Q: What chemical problem does this site pose? The target is a DUF86 domain-containing protein from Bacteroidota, and the starting binder is a nanobody.
Target: MPPKEVLKYILDIESLIKELENVISLHAGDYTKFSSNFMAVRTVERDLEIIGEAVRKLKEIDPHLKISGYKQIIGLRNMIVHAYDSIDPTTLWRILLKDIPVLKEEIKEIKK
Starting binder: EVQLVESGGGLVQAGGSLRLSCVASGITISNDIMAWYRQPPGNERDWVATIAGDRKHYADSVKGRFTVSRDNAKNTLYLQMNSLEPEDTATYYCWDLDEEIWGQGTLVTVSS

Backbone model:
């Protein structure tokens, strides 16, 4: 069992990944449908921002936790927080299809 | 010059099969998110299939009949289309999310 503070962030990330999976399911693999749905794009931006902050906190608590895509996820959170302009939906979609599935499995292993 | 060139389209009877190819030049597609879209005559472009790493996604209308795959050594994306139906008649386009480019398309006509 991970420490209580680590477990909190793990459960938050799991919950947000489930929400992201629902967004993906609604659009399947159709980027053009996703990118034209501003509500879906905004939801993904917010969820990835929160995930990125949680991942940042996890790495602060225990730098040895295996989160292989953490630089990409934290980097996206920083771009969202500091951007004048909205994040390019291609960047969001790439993270959804490439990084989120990896994060899901890694979080599952940490929870054990 | 960066381009995607589709081939393998043609006239086929219902129930038949075709394999479409999309050859990339000027870029390496091995790590890119790639997709197939199609535009039926007089209609908007519809999503068909997406490949992201080892993960594959399909539109409901083609699940179980179409398979997307990639040959990294040949820098080529494929769409294997089986059990073709007249509603599969369309111009099929290859798309690279990471480079944000489309191919020129290849026409598939399915006769009843």
């Amino acid at each position: 069992m991970p420490p209580k503070e680590v477990l909190k962030y793990i459960l938050d990330i799991e919950s947000l990944i489930k929400e992201l999976e629902n967004v993906i399911s609604l659009h399947a693999g159709d980027y053009t449908k996703f990118s034209s749905n501003f509500m879906a794009v905004r939801t993904v931006e917010r969820d990835l921002e929160i995930i990125g902050e949680a991942v940042r906190k996890l790495k602060e608590i225990d730098p040895h936790l295996k989160i292989s895509g953490y630089k990409q996820i934290i980097g996206l959170r920083n771009m969202i927080v500091h951007a004048y302009d909205s994040i390019d939906p291609t960047t969001l979609w790439r993270i959804l299809l490439k990084d989120i599935p990896v994060l899901k499995e890694e979080i599952k292993e940490i929870k054990k | 010059e960066v381009q995607l060139v589709e081939s393998g389209g043609g006239l086929v009877q219902a129930g038949g099969s075709l394999r479409l190819s999309c050859v990339a030049s000027g870029i390496t597609i091995s790590n890119d998110i790639m997709a197939w879209y199609r535009q039926p005559p007089g209609n908007e472009r519809d999503w068909v299939a997406t490949i992201a790493g080892d993960r594959k996604h399909y539109a409901d209308s083609v699940k179980g009949r179409f398979t997307v795959s990639r040959d990294n050594a040949k820098n080529t994306l494929y769409l294997q289309m089986n059990s073709l139906e007249p509603e599969d008649t369309a111009t099929y386009y290859c798309w690279d999310l990471d480079e944000e480019i489309w191919g020129q398309g290849t026409l598939v006509t399915v006769s009843s």

A: The site mixes surfaces with different needs. The target's Y31, W93 and L97 offer aromatic and greasy area, R94 and K98 bring positive charge, and D88 is a negative charge close by. A loop, A28 to D30, has little side chain to grip apart from D30. A binder must cover the greasy parts while placing its charges with care. Both structures and binding outcomes here come from computation; nothing has been measured in a laboratory. Residues are numbered sequentially along each chain.

Q: How does the starting nanobody meet that surface?

A: In CDR1, I33 packs on the target's R94, L97 and K98. In CDR2, T50 hydrogen-bonds to the backbone of G29. In CDR3, W95 packs on Y31, L97 packs on Y31, T90 and W93, and D98 forms a salt bridge with R94. The framework residue W47 covers the A28 to D30 loop. This is the first baseline.

Q: Trial 1 is E100D, in CDR3. What happens?

A: The variant is far less likely to bind, by the model, so the baseline stays. E100 hydrogen-bonds to the target's T90 and packs on it, despite sitting near the like-charged D88. Aspartate keeps that charge but is shorter, so it may lose its reach to T90. The model finds no placement it trusts.

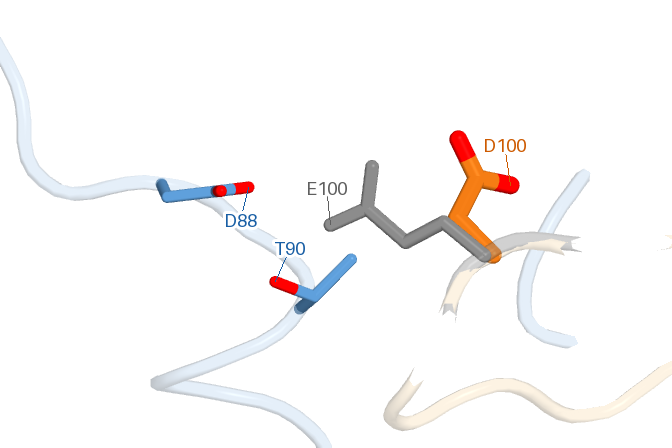
E100D near the target's D88 and T90, modelled onto the earlier pose, with the old side chain gray, the new one orange and the target blue. Each close-up shows one of several predicted models, with close polar atoms joined by dashes; some don't hold up in repeat predictions, and the text doesn't count them.

Q: Trial 2 is D98Q, also in CDR3. It swaps a negative side chain for a neutral one.

A: It comes out ahead in the prediction and becomes the baseline. D98 had a salt bridge with the target's R94, while Q98 makes only slight contact there. Losing a salt bridge would not suggest a gain, and the contacts don't explain this one.

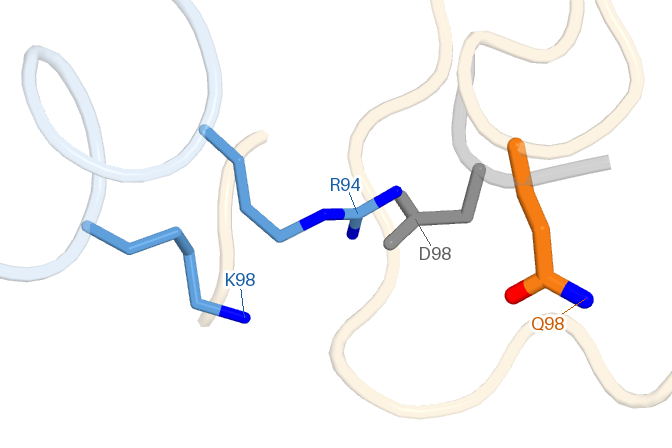
D98Q beside the target's R94 and K98.

Q: Trial 3 is G53E, in CDR2, where glycine lies near the target's K98.

A: Predicted binding is far weaker, and the baseline holds. G53 has only marginal contact with K98. A negative charge near a lysine sounds helpful, but glutamate is also much bulkier than glycine, and that size may be the trouble. No reliable pose emerges.

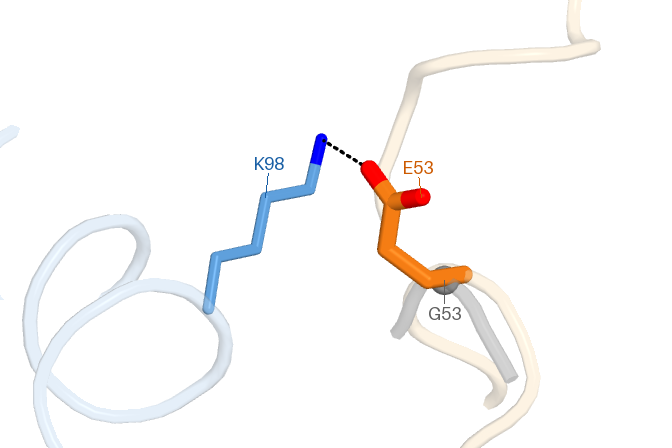
G53E beside the target's K98.

Q: Trial 4 is W95Q, in CDR3.

A: Computed binding goes down sharply, so W95 is kept. The tryptophan packs on the target's Y31. Glutamine is polar and has no aromatic ring, so it probably cannot replace that packing. The model is left without a dependable arrangement.

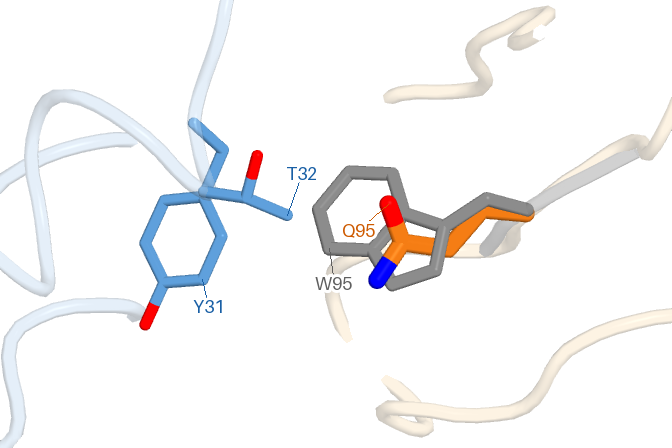
W95Q near the target's Y31 and T32, modelled onto the earlier pose.

Q: Trial 5 pairs T50V in CDR2 with L97I in CDR3.

A: The pair is predicted to bind far more weakly, and neither substitution is carried forward. T50 hydrogen-bonds to the backbone of the target's G29, which valine's side chain cannot do. The binder's L97 packs on Y31, T90 and W93, and isoleucine is just as greasy but shaped differently. Made together, the two cannot be judged separately.

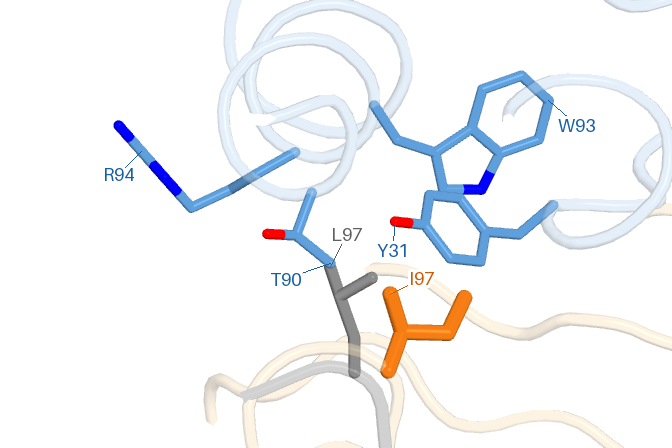
L97I near the target's Y31, T90, W93 and R94.

Q: Trial 6 combines I33T in CDR1 with G53D in CDR2.

A: This falls far behind in the prediction, and the baseline is unchanged. I33 packs on the target's R94, L97 and K98; threonine is smaller and more polar, so it likely covers them less well. G53D again puts a charged side chain where glycine had none. The shares of blame stay unknown.

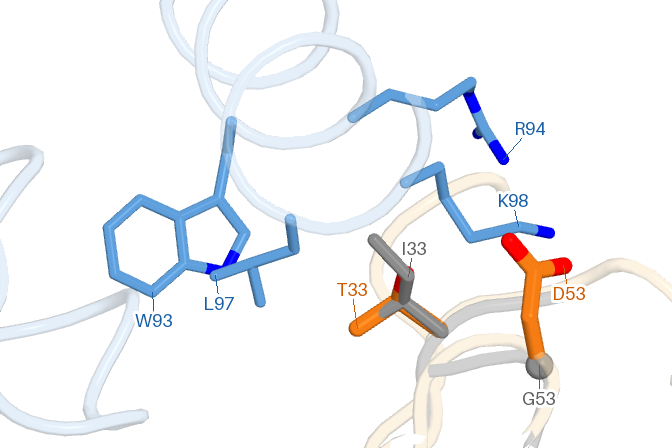
I33T and G53D near the target's W93, R94, L97 and K98, modelled onto the earlier pose.

Q: Trial 7 tries a larger residue at the same CDR1 position, I33Y, together with H57T in CDR2.

A: Binding is much less likely, by the model, and the baseline stays. Tyrosine is bulkier than isoleucine and may not fit against R94, L97 and K98. H57 packs on the target's G29, and threonine offers less surface for that. Either change could be responsible.

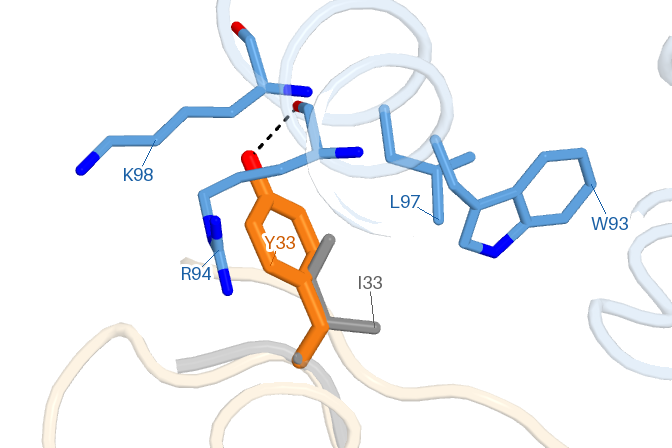
I33Y near the target's W93, R94, L97 and K98.

Q: Trial 8 makes L97I alone. Is it tolerated without T50V?

A: No: predicted binding is again far weaker, and L97 stays. This substitution is enough by itself to cause a large loss, so the effect of T50V remains open. Since leucine and isoleucine match in size and greasiness, the shape of the side chain against Y31, T90 and W93 seems to matter.

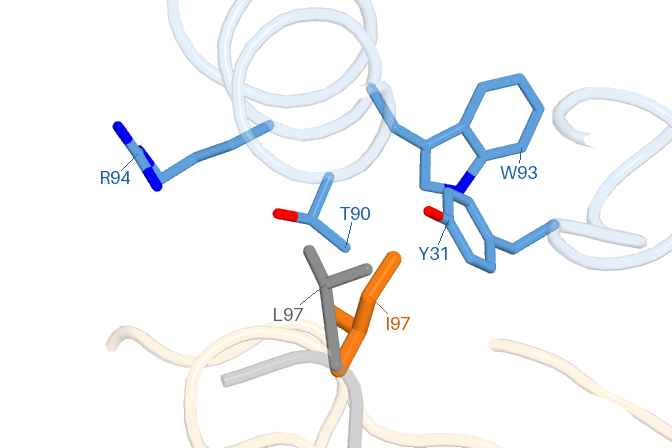
L97I, made alone, near the target's Y31, T90, W93 and R94.

Q: Trial 9 makes three substitutions: G53M and R55Q in CDR2, and L97T in CDR3.

A: The triple variant comes out far behind, and none of it is kept. L97T gives up greasy surface, R55Q removes a positive charge from a residue that packs on the target's P101, and G53M adds bulk. Any of these might hurt, and the trial cannot separate them.

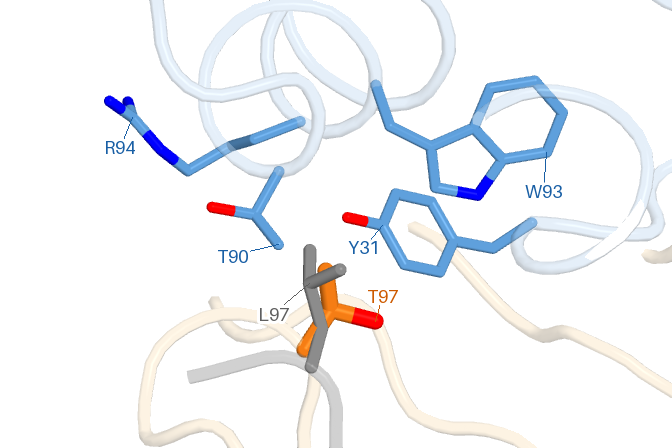
L97T near the target's Y31, T90, W93 and R94.

Q: Trial 10 is L97F, an aromatic side chain facing the target's Y31 and W93.

A: Computed binding drops a long way, and the baseline keeps its leucine. Aromatic neighbors might seem to welcome phenylalanine, but it is larger than leucine and perhaps too big for the space. The model reaches no convincing pose.

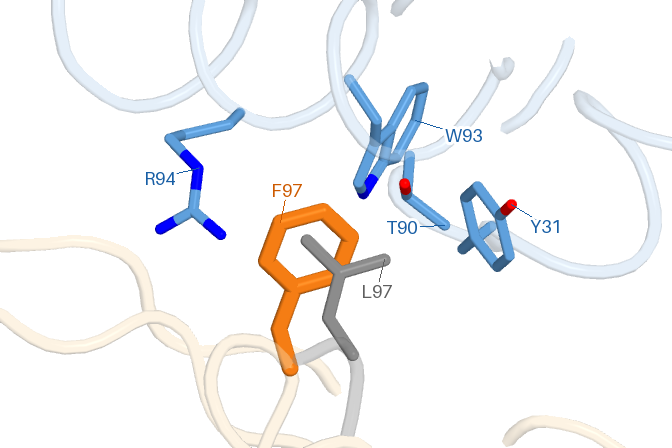
L97F near the target's Y31, T90, W93 and R94.

Q: Trial 11 joins D32E and I33Q in CDR1 with T50Y in CDR2.

A: The combination is predicted to bind far more weakly, so the baseline stands. I33Q puts a polar side chain where a greasy one packs, and T50Y puts a large ring where a small side chain meets G29. D32 has only a slight contact with R94. The cause cannot be assigned to one of them.

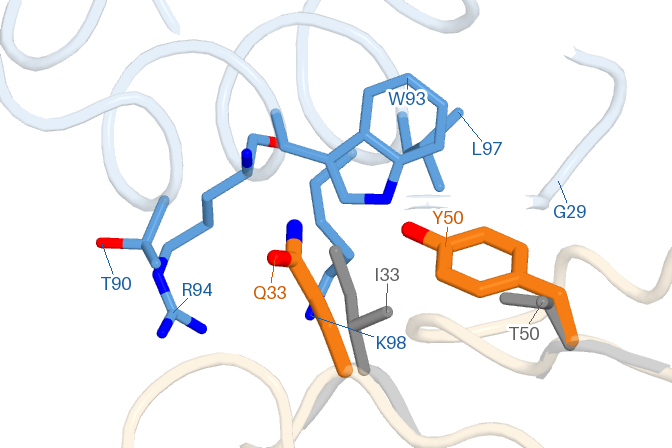
I33Q and T50Y near the target's G29, T90, W93, R94, L97 and K98, modelled onto the earlier pose.

Q: Trial 12 pairs A52V with H57W, both in CDR2.

A: The pair is more likely to bind, by the model, and becomes the baseline. V52 still packs on the target's L97, as A52 did. W57 keeps H57's contact with G29 and adds A28 and L97, so its larger aromatic surface is a plausible source of the gain. Still, neither substitution is tested alone.

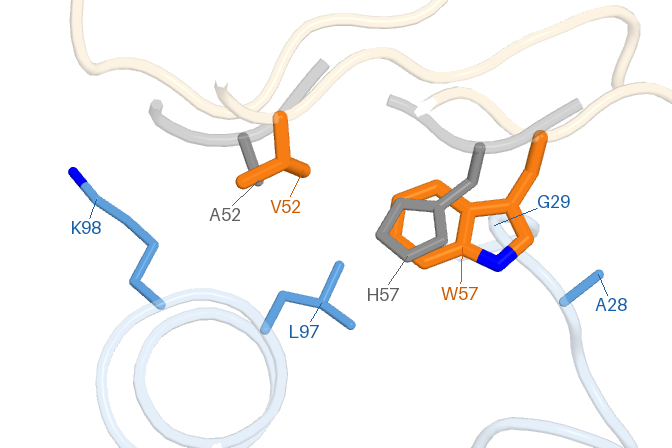
H57W and A52V near the target's A28, G29, L97 and K98.

Q: Trial 13 changes two CDR3 residues, L97H and E100Q.

A: The prediction barely moves, and the baseline stays. H97 still packs on Y31, T90 and W93 and gains a hydrogen bond to the backbone of T90, but loses packing on R94. Q100 removes the like charge near D88 and keeps its packing on T90, without the hydrogen bond. Elsewhere, W95 no longer packs on Y31, and Y37 loses its hydrogen bonds to the backbone of Y31 and T32. Gains and losses may roughly cancel.

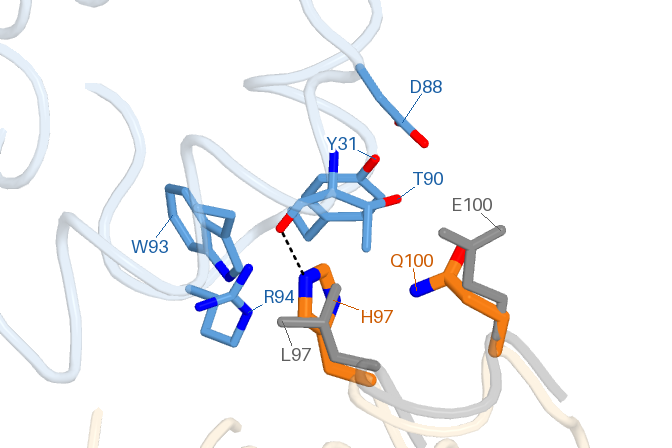
L97H and E100Q near the target's Y31, D88, T90, W93 and R94.

Q: Trial 14 is T50A in CDR2 with L97Y in CDR3.

A: Predicted binding is far weaker, and both original residues remain. Alanine cannot make T50's side-chain hydrogen bond to G29, and tyrosine is much larger than leucine. Either could contribute.

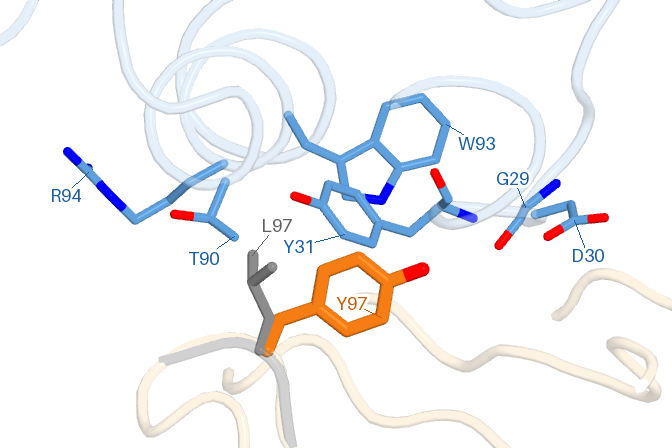
L97Y near the target's G29, D30, Y31, T90, W93 and R94, modelled onto the earlier pose.

Q: Trial 15 combines T50S and R55D in CDR2 with L97R in CDR3.

A: It lands far behind the baseline, which is kept. L97R puts a positive charge close to the target's R94, a likely repulsion. R55D reverses the charge of a residue that, in this baseline, hydrogen-bonds to the backbone of the target's L97. T50S is the mildest change, but its own effect is hidden.

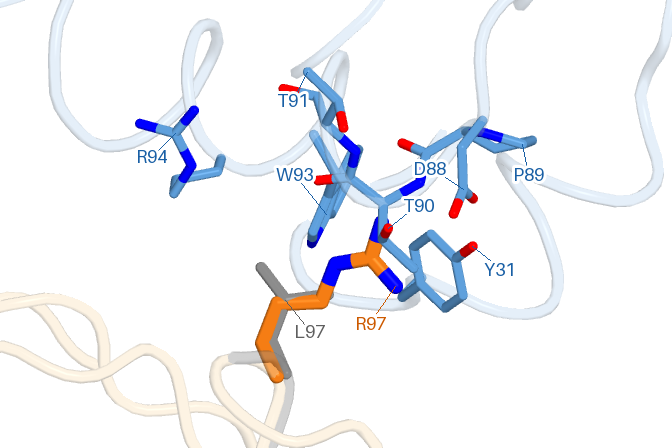
L97R near the target's Y31, D88, P89, T90, T91, W93 and R94, modelled onto the earlier pose.

Q: Trial 16 joins K56T in CDR2 with Q98D and E100Q in CDR3. Q98D restores the starting residue.

A: The trio is predicted to bind more tightly and becomes the baseline. D98 now packs on the target's R94 and forms a salt bridge with K98, where Q98 had no steady contact. Q100 keeps its packing on T90 and no longer places a negative charge near D88. Easing charge clashes and adding an attraction may help, though the shares are unresolved. Position 56 has no steady contact before or after, and Y37 loses a hydrogen bond to the backbone of Y31.

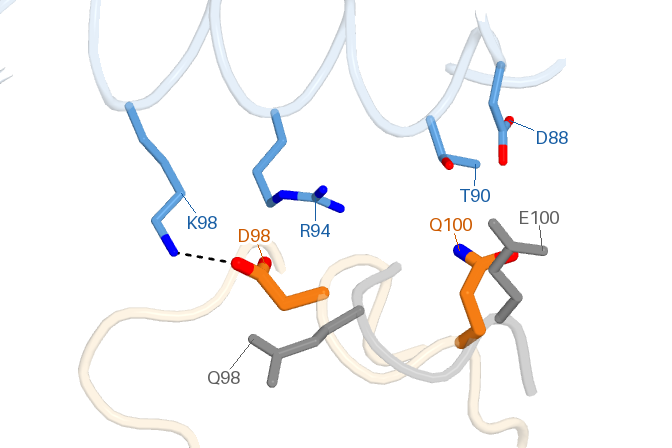
E100Q and Q98D near the target's D88, T90, R94 and K98.

Q: Trial 17 is R55L, in CDR2.

A: The variant is far less likely to bind, by the model, and R55 stays. The arginine hydrogen-bonds to the backbone of the target's L97; leucine's greasy side chain cannot, and it finds no steady contact. The packing of Q100 on T90 disappears too.

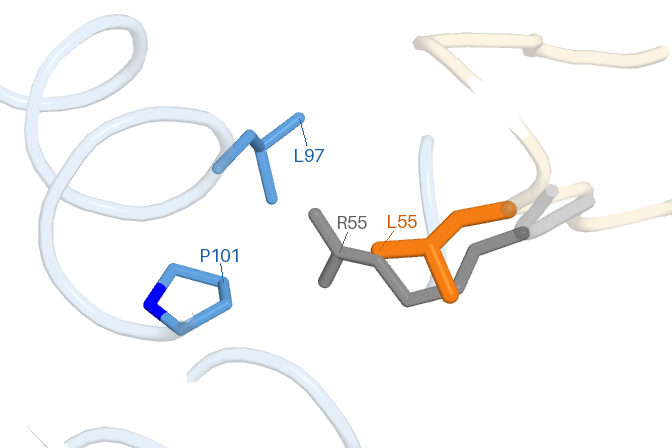
R55L near the target's L97 and P101.

Q: Which design is best overall, and how does it differ from the start?

A: The design from trial 16. It carries A52V, K56T, H57W and E100Q, with D98 back to its original identity. It is far more likely to bind than the start, by the model, though its predicted interface earns only moderate confidence.
Final binder: EVQLVESGGGLVQAGGSLRLSCVASGITISNDIMAWYRQPPGNERDWVATIVGDRTWYADSVKGRFTVSRDNAKNTLYLQMNSLEPEDTATYYCWDLDEQIWGQGTLVTVSS

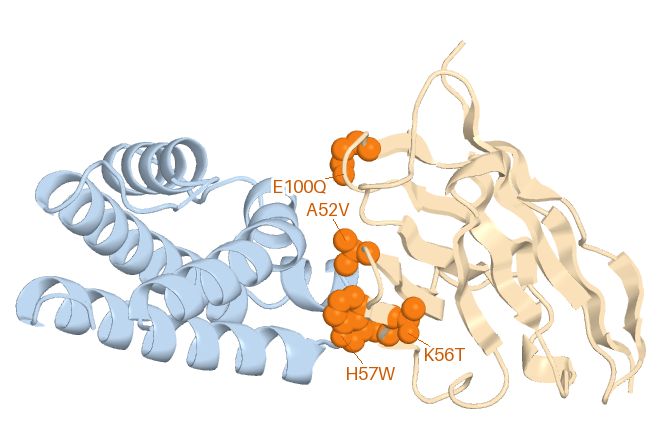
The whole final complex, with the target pale blue, the binder pale orange, and side chains that differ from the start as orange spheres.

Q: What, then, does this target want from a binder?

A: The predictions favor a greasy and aromatic core with a few well-placed polar groups. In CDR3, keep W95 against Y31, and keep leucine at 97: isoleucine or phenylalanine alone costs a great deal, and only histidine, alongside E100Q, roughly holds level. At 100, glutamine appears acceptable near D88 and T90, while the shorter aspartate is not. Position 98 is less settled: glutamine is favored at first, then aspartate in combination, paired with K98.

In CDR2, keep glycine at 53, since glutamate alone is heavily penalized, and arginine at 55, since leucine alone is too. A broad aromatic at 57 looks useful over A28, G29 and L97, though it is tested only with A52V. Isoleucine at 33 and threonine at 50 are best left alone, with some doubt: every replacement falls far behind, but always in company with other substitutions. Avoid bulk at 53, positive charge at 97, and the assumption that a similar residue will do.